The target is a TetR-type helix-turn-helix domain protein, from a family best known as bacterial transcriptional regulators. The site is an almost entirely helical surface, rich in glutamate and aspartate, with several arginines and a few hydrophobic residues mixed in.

Target sequence: MAEDTRRRLIDGAIETVRRNGIAGTSARTVAATAGVNQALVFYHFGSVADLLSEACRVATAENVERYHEQFAAVRTLRELLVLGRELHTDQRDRGNVTLLAQMLAGAQADERLAAATRDAIGLWVREIEAVLRRVVTGSPIEPVVDVTGLAHAVSAAFVGMELFEAVDPAGSSAALDALDRLGILLEVADELGPVASSALRRRIRSATAGQN

Starting antibody Fv: VH: EVQLQESGPSLVKPSQTLSLTCSVTGDSDPGRPLSWIRKFPGNKLEYMGYIILFDITKYHPSLKSRISITRDTSKNQYYLQLNSVTTEDTATYYCARRQLAYWGQGTSVTVSS VL: DIVLTQSPATLSVTPGDSVSLSCRASQSVSKYLHWYQQKSHESPRLLIKYASTLVSGIPSRFSGSGSGTDFTLSINSVETEDFGMYFCQQSRTNLYTFGGGTKLEIK

A model of the two together, with the target as the first chain:
């Protein structure tokens, strides 16, 4: 009973934000969507913001888990970009690009939504970090790559391109093409023979020596 | 190699609670997401529900008030409870990874007086 | 919610024949359609994932095609170990659904 009502409120909150945006989300609109009394929002969560924060966590965890095995199968940066394009299409069809935009907008005005959105994005970052760690290990660029920092950068770039596509699809396509070309360079570097690979590593070490 | 194994009673009386355990061995990453599926006589498959990160669960609507999926990550075990069973719950029960690439061998459960 | 309709219900063939099994979804599942084989007293075995990707270790005589609502599993030159039940399953929604199955049997 209580667990069922709590889950209905979470699902109702997700749908209300997707449909009405953050501005149109209240205890009344969420409760109407969930088919329950609006007092139960406050009983189960204490506030609409705490409900939205939990809804963000649940929706993201379910979405990330959907693609976990596909992430686990990725072996190259180019495969990661292909997966990213497929995920974007699927997430758009589910209304989740809109949901992401609304949560990011809400985060500008509400610290609880900012914290929840940061935690949710962190689930995606961890999947991408695992991929990047596999791709980078043993590569000539490994000594100069901060894998965690790169995972954050790739994640931010992808989110940005997803949001920009609605207004500049050519620019978003060009950005993906540029990232694909970098992936080609990594593949070429990984295919080098021992002599060329050693020379490349020496050049990278020399180029980075003054940065510390 | 990762292996999933269902265990529990093969016979349960109507109105009782069916309790099954899925034990996972050979997995260096305990607490991974898991699904429960059942196959009825006549080869009909039903996805019962799942448990994922943060103990987030989702259940088939027809089972919602009767079903509970839980886990113990220290034992790498997952549990299915199905309350108030009837003869219509007679089936072979499987645990599987969330993406259904890896299945347990199944356990046959009969609900009968 | 998403109903998967498999046809035919039974397909009787001679080893060496090539066959196609159909799965139709009540609404688009994009590429999120998977094919399983289940023999008597065995667990389902994943053959094809994401409509057309052959799972490692599955013989190349199996292939999948389709997108959206209409999907096909093809077996080129059926072998005796291929007889059994075949199910499609969608993962477009969080609660998966399965087709009713196609029985592949010896003629």

Numbering is sequential along each chain, not Kabat. Binder residues carry a VH or VL label, and unlabelled ones belong to the target. All structures and binding outcomes here come from computation, not measurement. Each round is compared with the parent sequence, meaning the best design so far.

Round 1 is VL Y50N, in CDR-L2, where the tyrosine rests against Gln70. Predicted binding falls far below that of the parent sequence. The variant has no reliable pose to inspect, but asparagine is probably too small and polar to replace the ring's packing.

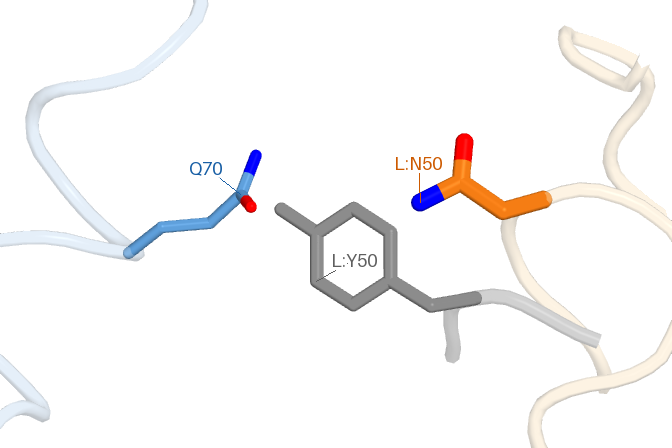
VL Y50N near Gln70, with the old side chain gray, the new one orange and target residues blue. Here and below, any dashes link polar atoms that lie close in one sampled model; only those that persist from model to model count as bonds in the text.

Round 2 is VH G31R, at a CDR-H1 glycine with no consistent target contact. The variant is a better predicted binder and becomes the parent sequence. The arginine finds no stable partner either, so contacts don't explain the gain, though extra positive charge may suit this acidic surface.

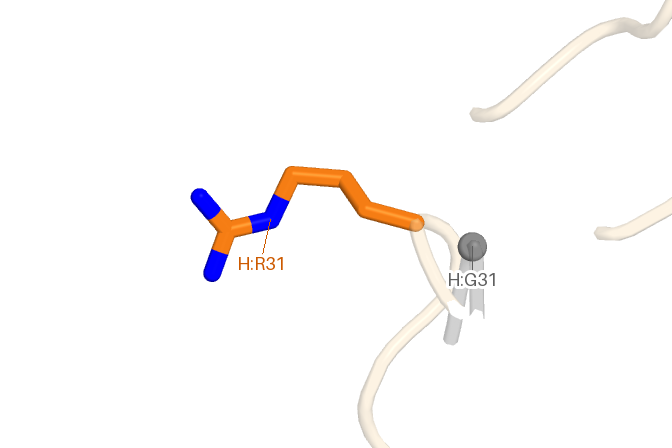
VH G31R, with no target residue close enough to draw.

Round 3 is VL N94Y, replacing a CDR-L3 asparagine that hydrogen bonds to Glu62 and Arg66. The computed verdict is much weaker binding, with no convincing pose. A compact amide can both donate and accept hydrogen bonds, and a bulky ring probably cannot serve these partners in the same space.

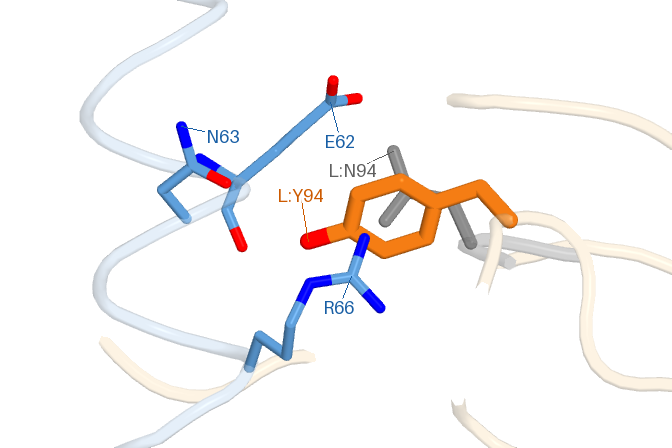
VL N94Y laid onto the earlier design's pose, near Glu62, Asn63 and Arg66.

Round 4 tries VL Y50N again, now alongside VH Arg31, with the tyrosine still lying against Gln70. The prediction places it far below the parent sequence. The pose is again uncertain, so the added arginine apparently cannot make up for the missing ring.

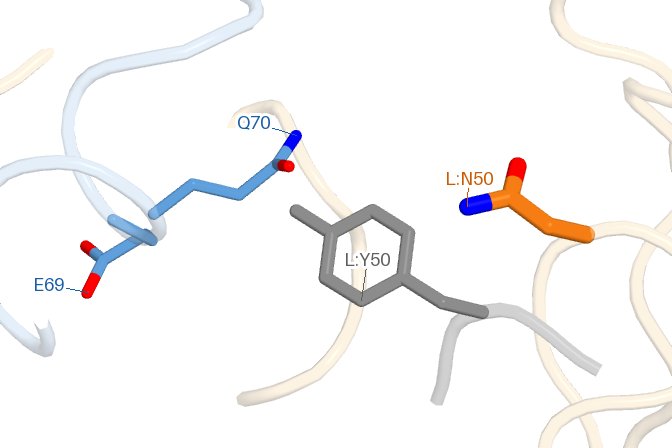
VL Y50N near Glu69 and Gln70.

Round 5 is VH K58Y, removing a CDR-H2 lysine that sits near the like-charged Arg7. This variant is predicted to bind far worse and has no dependable pose. Whatever repulsion it relieves, tyrosine may simply be too large here.

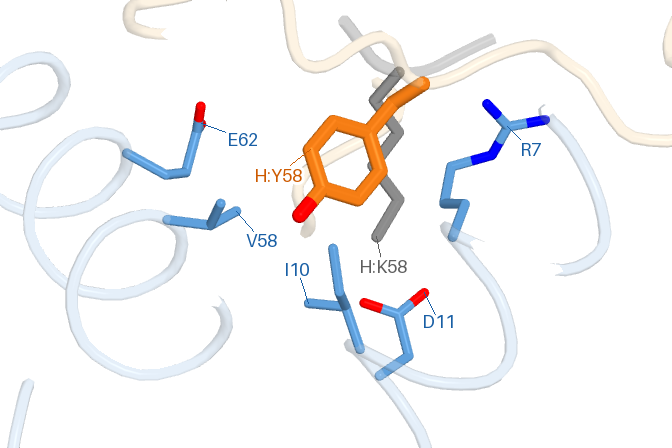
VH K58Y among Arg7, Ile10, Asp11, Val58 and Glu62.

Round 6 is VL R92K, in CDR-L3. The arginine makes backbone hydrogen bonds to Arg66 and Arg94, forms a salt bridge with Asp90, and lies against Arg94 despite their shared charge. Modelled binding worsens. Lysine keeps all those contacts, so they don't explain the drop; perhaps a flat guanidinium sits against Arg94 more comfortably than an amine does.

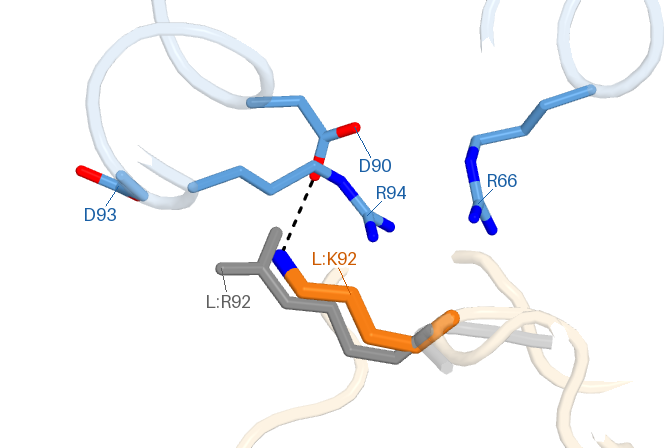
VL R92K near Arg66, Asp90, Asp93 and Arg94.

Round 7 is VH F54M, at a CDR-H2 phenylalanine that packs against Arg57 and Leu123. The prediction puts it about level with the parent sequence, which stays. Methionine only grazes Ala61, suggesting that the ring's contacts contribute little.

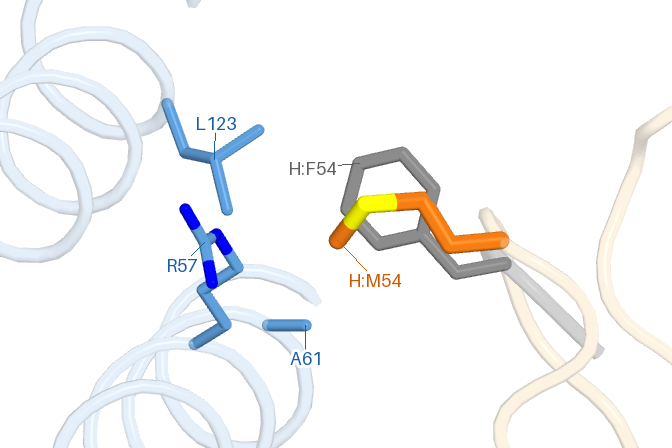
VH F54M near Arg57, Ala61 and Leu123.

Round 8 is VH K58H, returning to the lysine beside Arg7. The variant is expected to bind about as well as the parent sequence and is not kept. Histidine packs against Arg7 without the charge conflict, but VH Thr57 loses its backbone hydrogen bond to that residue. These effects may cancel, and the smaller ring seems to fit where tyrosine does not.

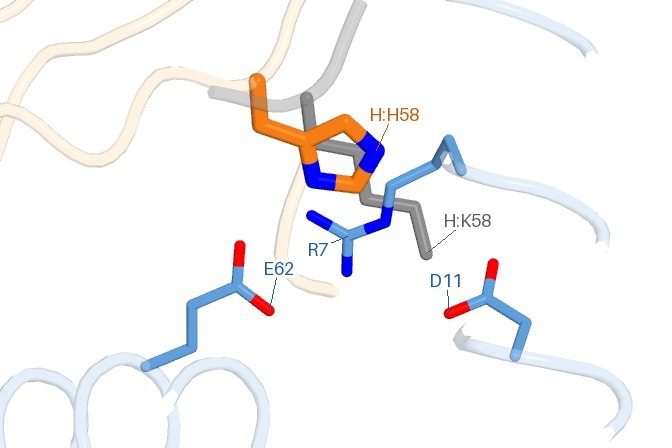
VH K58H near Arg7, Asp11 and Glu62.

Round 9 is VH Y50H, changing a CDR-H2 tyrosine that both packs against Glu62 and hydrogen bonds to it. Predicted binding drops sharply. Histidine keeps the hydrogen bond but not the packing. VH Phe54 also loses Leu123, VH Thr57 loses Arg7 and VH Arg98 loses Glu65, so reaching Glu62 with a shorter side chain may shift the whole heavy chain.

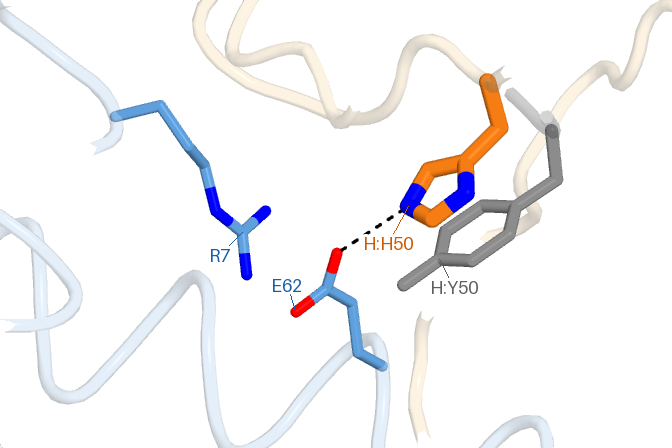
VH Y50H near Arg7 and Glu62.

Round 10 is VH I56M, where the CDR-H2 isoleucine nestles against Val58 and Glu62. The model ranks it far below the parent sequence and settles on no clear pose. Methionine is also hydrophobic, so the likely problem is its longer, flexible, unbranched shape.

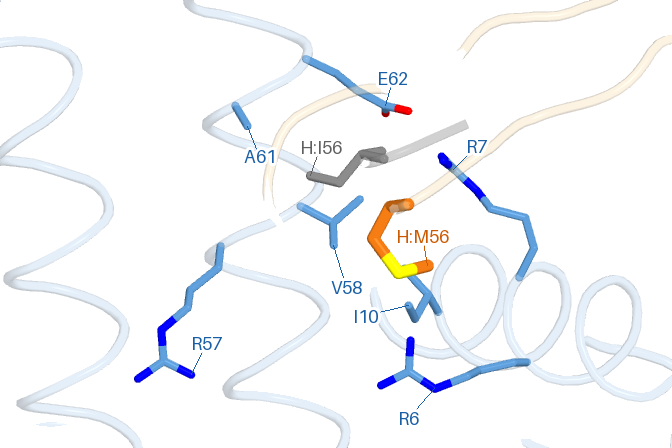
VH I56M among Arg6, Arg7, Ile10, Arg57, Val58, Ala61 and Glu62.

Round 11 is VL R92H, at the arginine contacting Arg66, Asp90 and Arg94. The variant is predicted to be about as good a binder as the parent sequence, which is retained. Histidine keeps the backbone bonds and gives up the salt bridge, while a hydrogen bond to Arg94 replaces the packing and like-charge contact. Taken with lysine, this suggests that a planar side chain matters more here than positive charge.

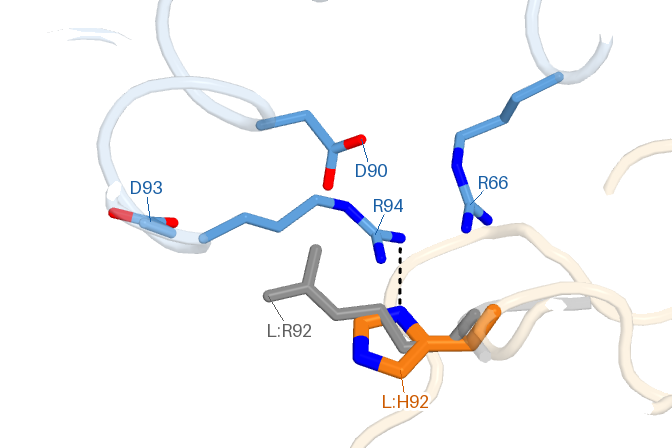
VL R92H near Arg66, Asp90, Asp93 and Arg94.

Round 12 is VH Y50F, removing the hydroxyl from the tyrosine that bonds to Glu62. The computed verdict is a large loss, with no trustworthy pose. Since histidine also fares badly, the position probably needs both a donor and tyrosine's full reach.

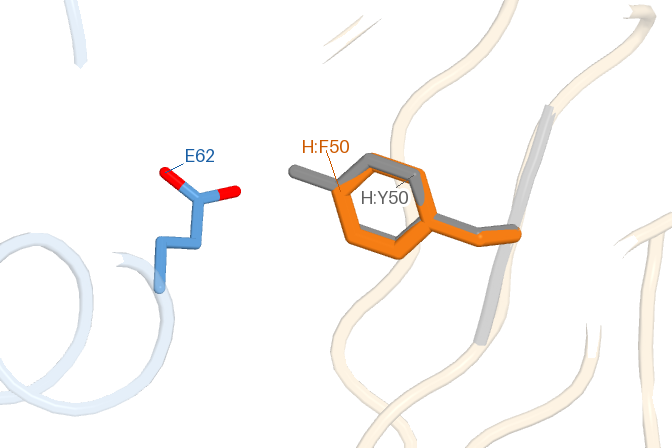
VH Y50F laid onto the earlier design's pose, beside Glu62.

Round 13 is VH P33R, at a CDR-H1 proline that leans on Glu65. It ranks higher in predicted binding and becomes the parent sequence. Arginine keeps the packing and adds a salt bridge to Glu65, a plausible source of the gain.

The surroundings change too. VH Arg31 now forms a salt bridge with Glu127, and VH Tyr59 packs and hydrogen bonds with Glu3. Meanwhile, VH Arg98 loses its packing on Glu65, VH Gln99 its packing on Glu69, and VL Ser91 its backbone bond to Arg66.

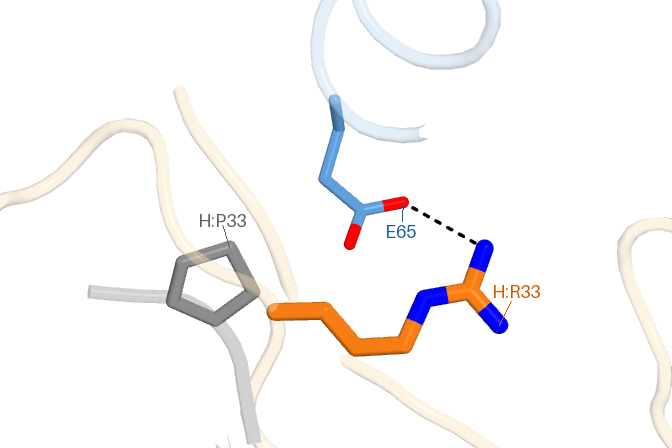
VH P33R beside Glu65.

Round 14 is VL Y50F, back at the tyrosine against Gln70. Expected binding is about the same, so the parent sequence stands. Phenylalanine preserves the packing, while VH Gln99 trades its hydrogen bond to Glu65 for one to the Arg66 backbone. Given the asparagine result, the ring appears to matter here and the hydroxyl does not.

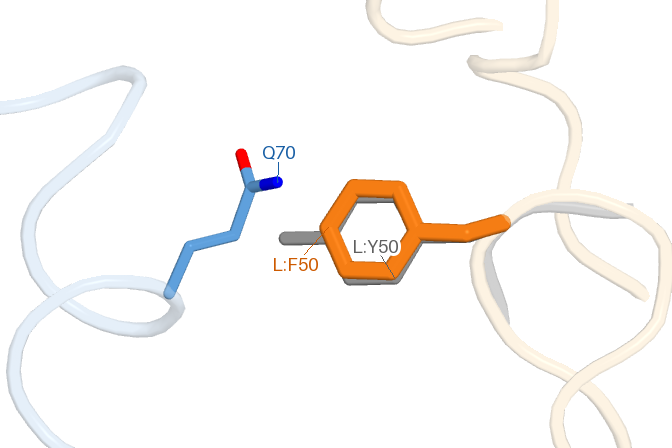
VL Y50F beside Gln70.

Round 15 is VH I56L, again at the isoleucine touching Val58 and Glu62. Modelled binding is far worse. Leucine keeps Val58 but leaves Glu62 for Arg7 and Ile10. VH Leu53 takes over the Ala61 contact from VH Ile52, and VH Arg32 gains a hydrogen bond to His68. As with methionine, losing isoleucine's beta branch may disturb how the loop sits.

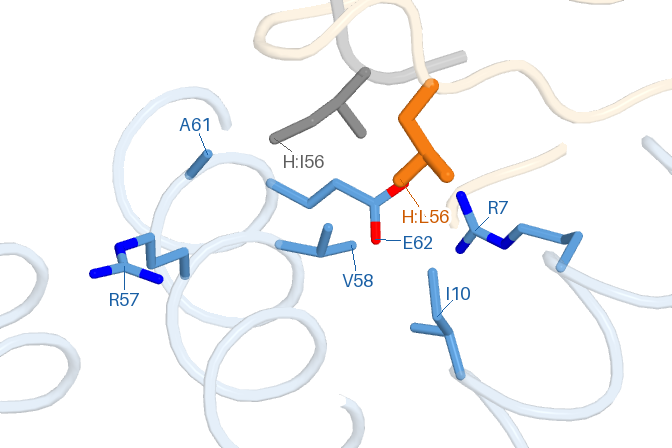
VH I56L among Arg7, Ile10, Arg57, Val58, Ala61 and Glu62.

Round 16 is VH R32Y, replacing a CDR-H1 arginine that packs against His68 and forms a salt bridge with Glu69. The prediction places it above the parent sequence, and it is carried forward. Tyrosine packs against both residues and hydrogen bonds to Glu69. VH Arg31 also settles against His68, and VL Arg92 regains a backbone bond to Arg66. The broader packing probably outweighs the lost charge pair.

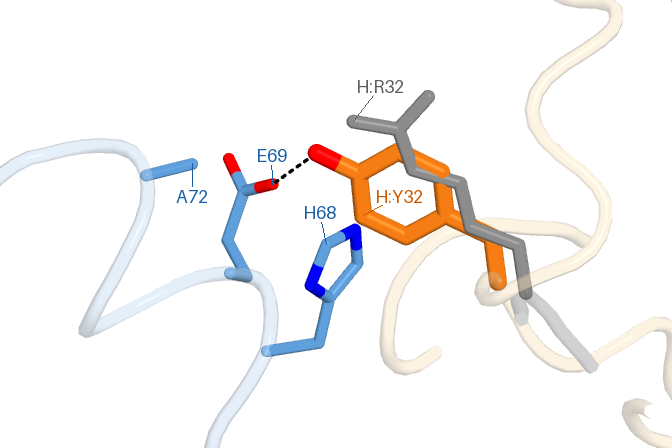
VH R32Y near His68, Glu69 and Ala72.

Round 17 is VL T93Q, at a CDR-L3 threonine that just brushes Arg66. The variant is a comparable predicted binder and is not adopted. Glutamine makes no lasting contact, VH Lys64 gains packing against Asp4, and VL Arg92 loses its backbone bond to Arg66. The side chain here seems to contribute little.

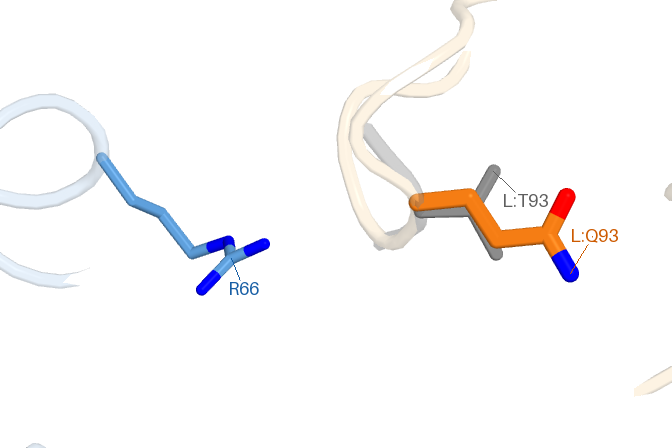
VL T93Q near Arg66.

The best design overall carries VH G31R, R32Y and P33R, all in CDR-H1. It has a confidently modelled interface and is predicted to bind far better than the starting Fv.

Final sequence: VH: EVQLQESGPSLVKPSQTLSLTCSVTGDSDPRYRLSWIRKFPGNKLEYMGYIILFDITKYHPSLKSRISITRDTSKNQYYLQLNSVTTEDTATYYCARRQLAYWGQGTSVTVSS VL: DIVLTQSPATLSVTPGDSVSLSCRASQSVSKYLHWYQQKSHESPRLLIKYASTLVSGIPSRFSGSGSGTDFTLSINSVETEDFGMYFCQQSRTNLYTFGGGTKLEIK

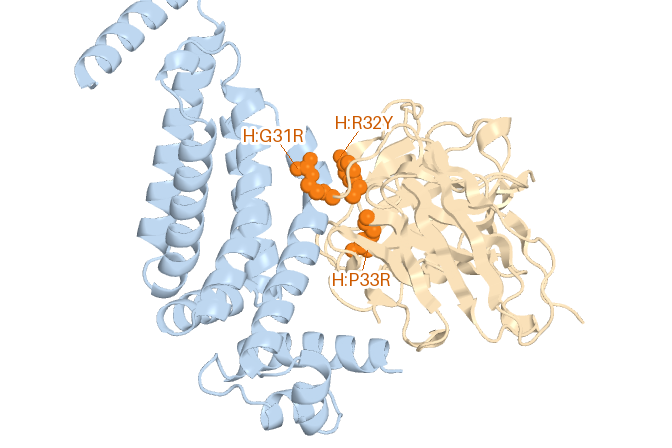
The whole final complex, with the target pale blue, the binder pale orange and side chains that differ from the start as orange spheres.

For this target, the predictions favor a binder that follows the helix from Val58 to Gln70, pairing polar groups with close packing. In CDR-H1, that means arginines at VH 31 and 33 for Glu127 and Glu65, with tyrosine at VH 32 across His68 and Glu69. Around Glu62, they favor tyrosine at VH 50, isoleucine at VH 56 and a small amide at VL 94, which also bonds to Arg66. Gln70 is best met by an aromatic ring at VL 50, and the Asp90 and Arg94 patch by arginine or histidine at VL 92.

There is some latitude at VH 54 and VL 93, and histidine is tolerated at VH 58. The changes to avoid, by these predictions, are tyrosine at VH 58 or VL 94, asparagine at VL 50, lysine at VL 92, and seemingly conservative swaps at VH 50 and VH 56.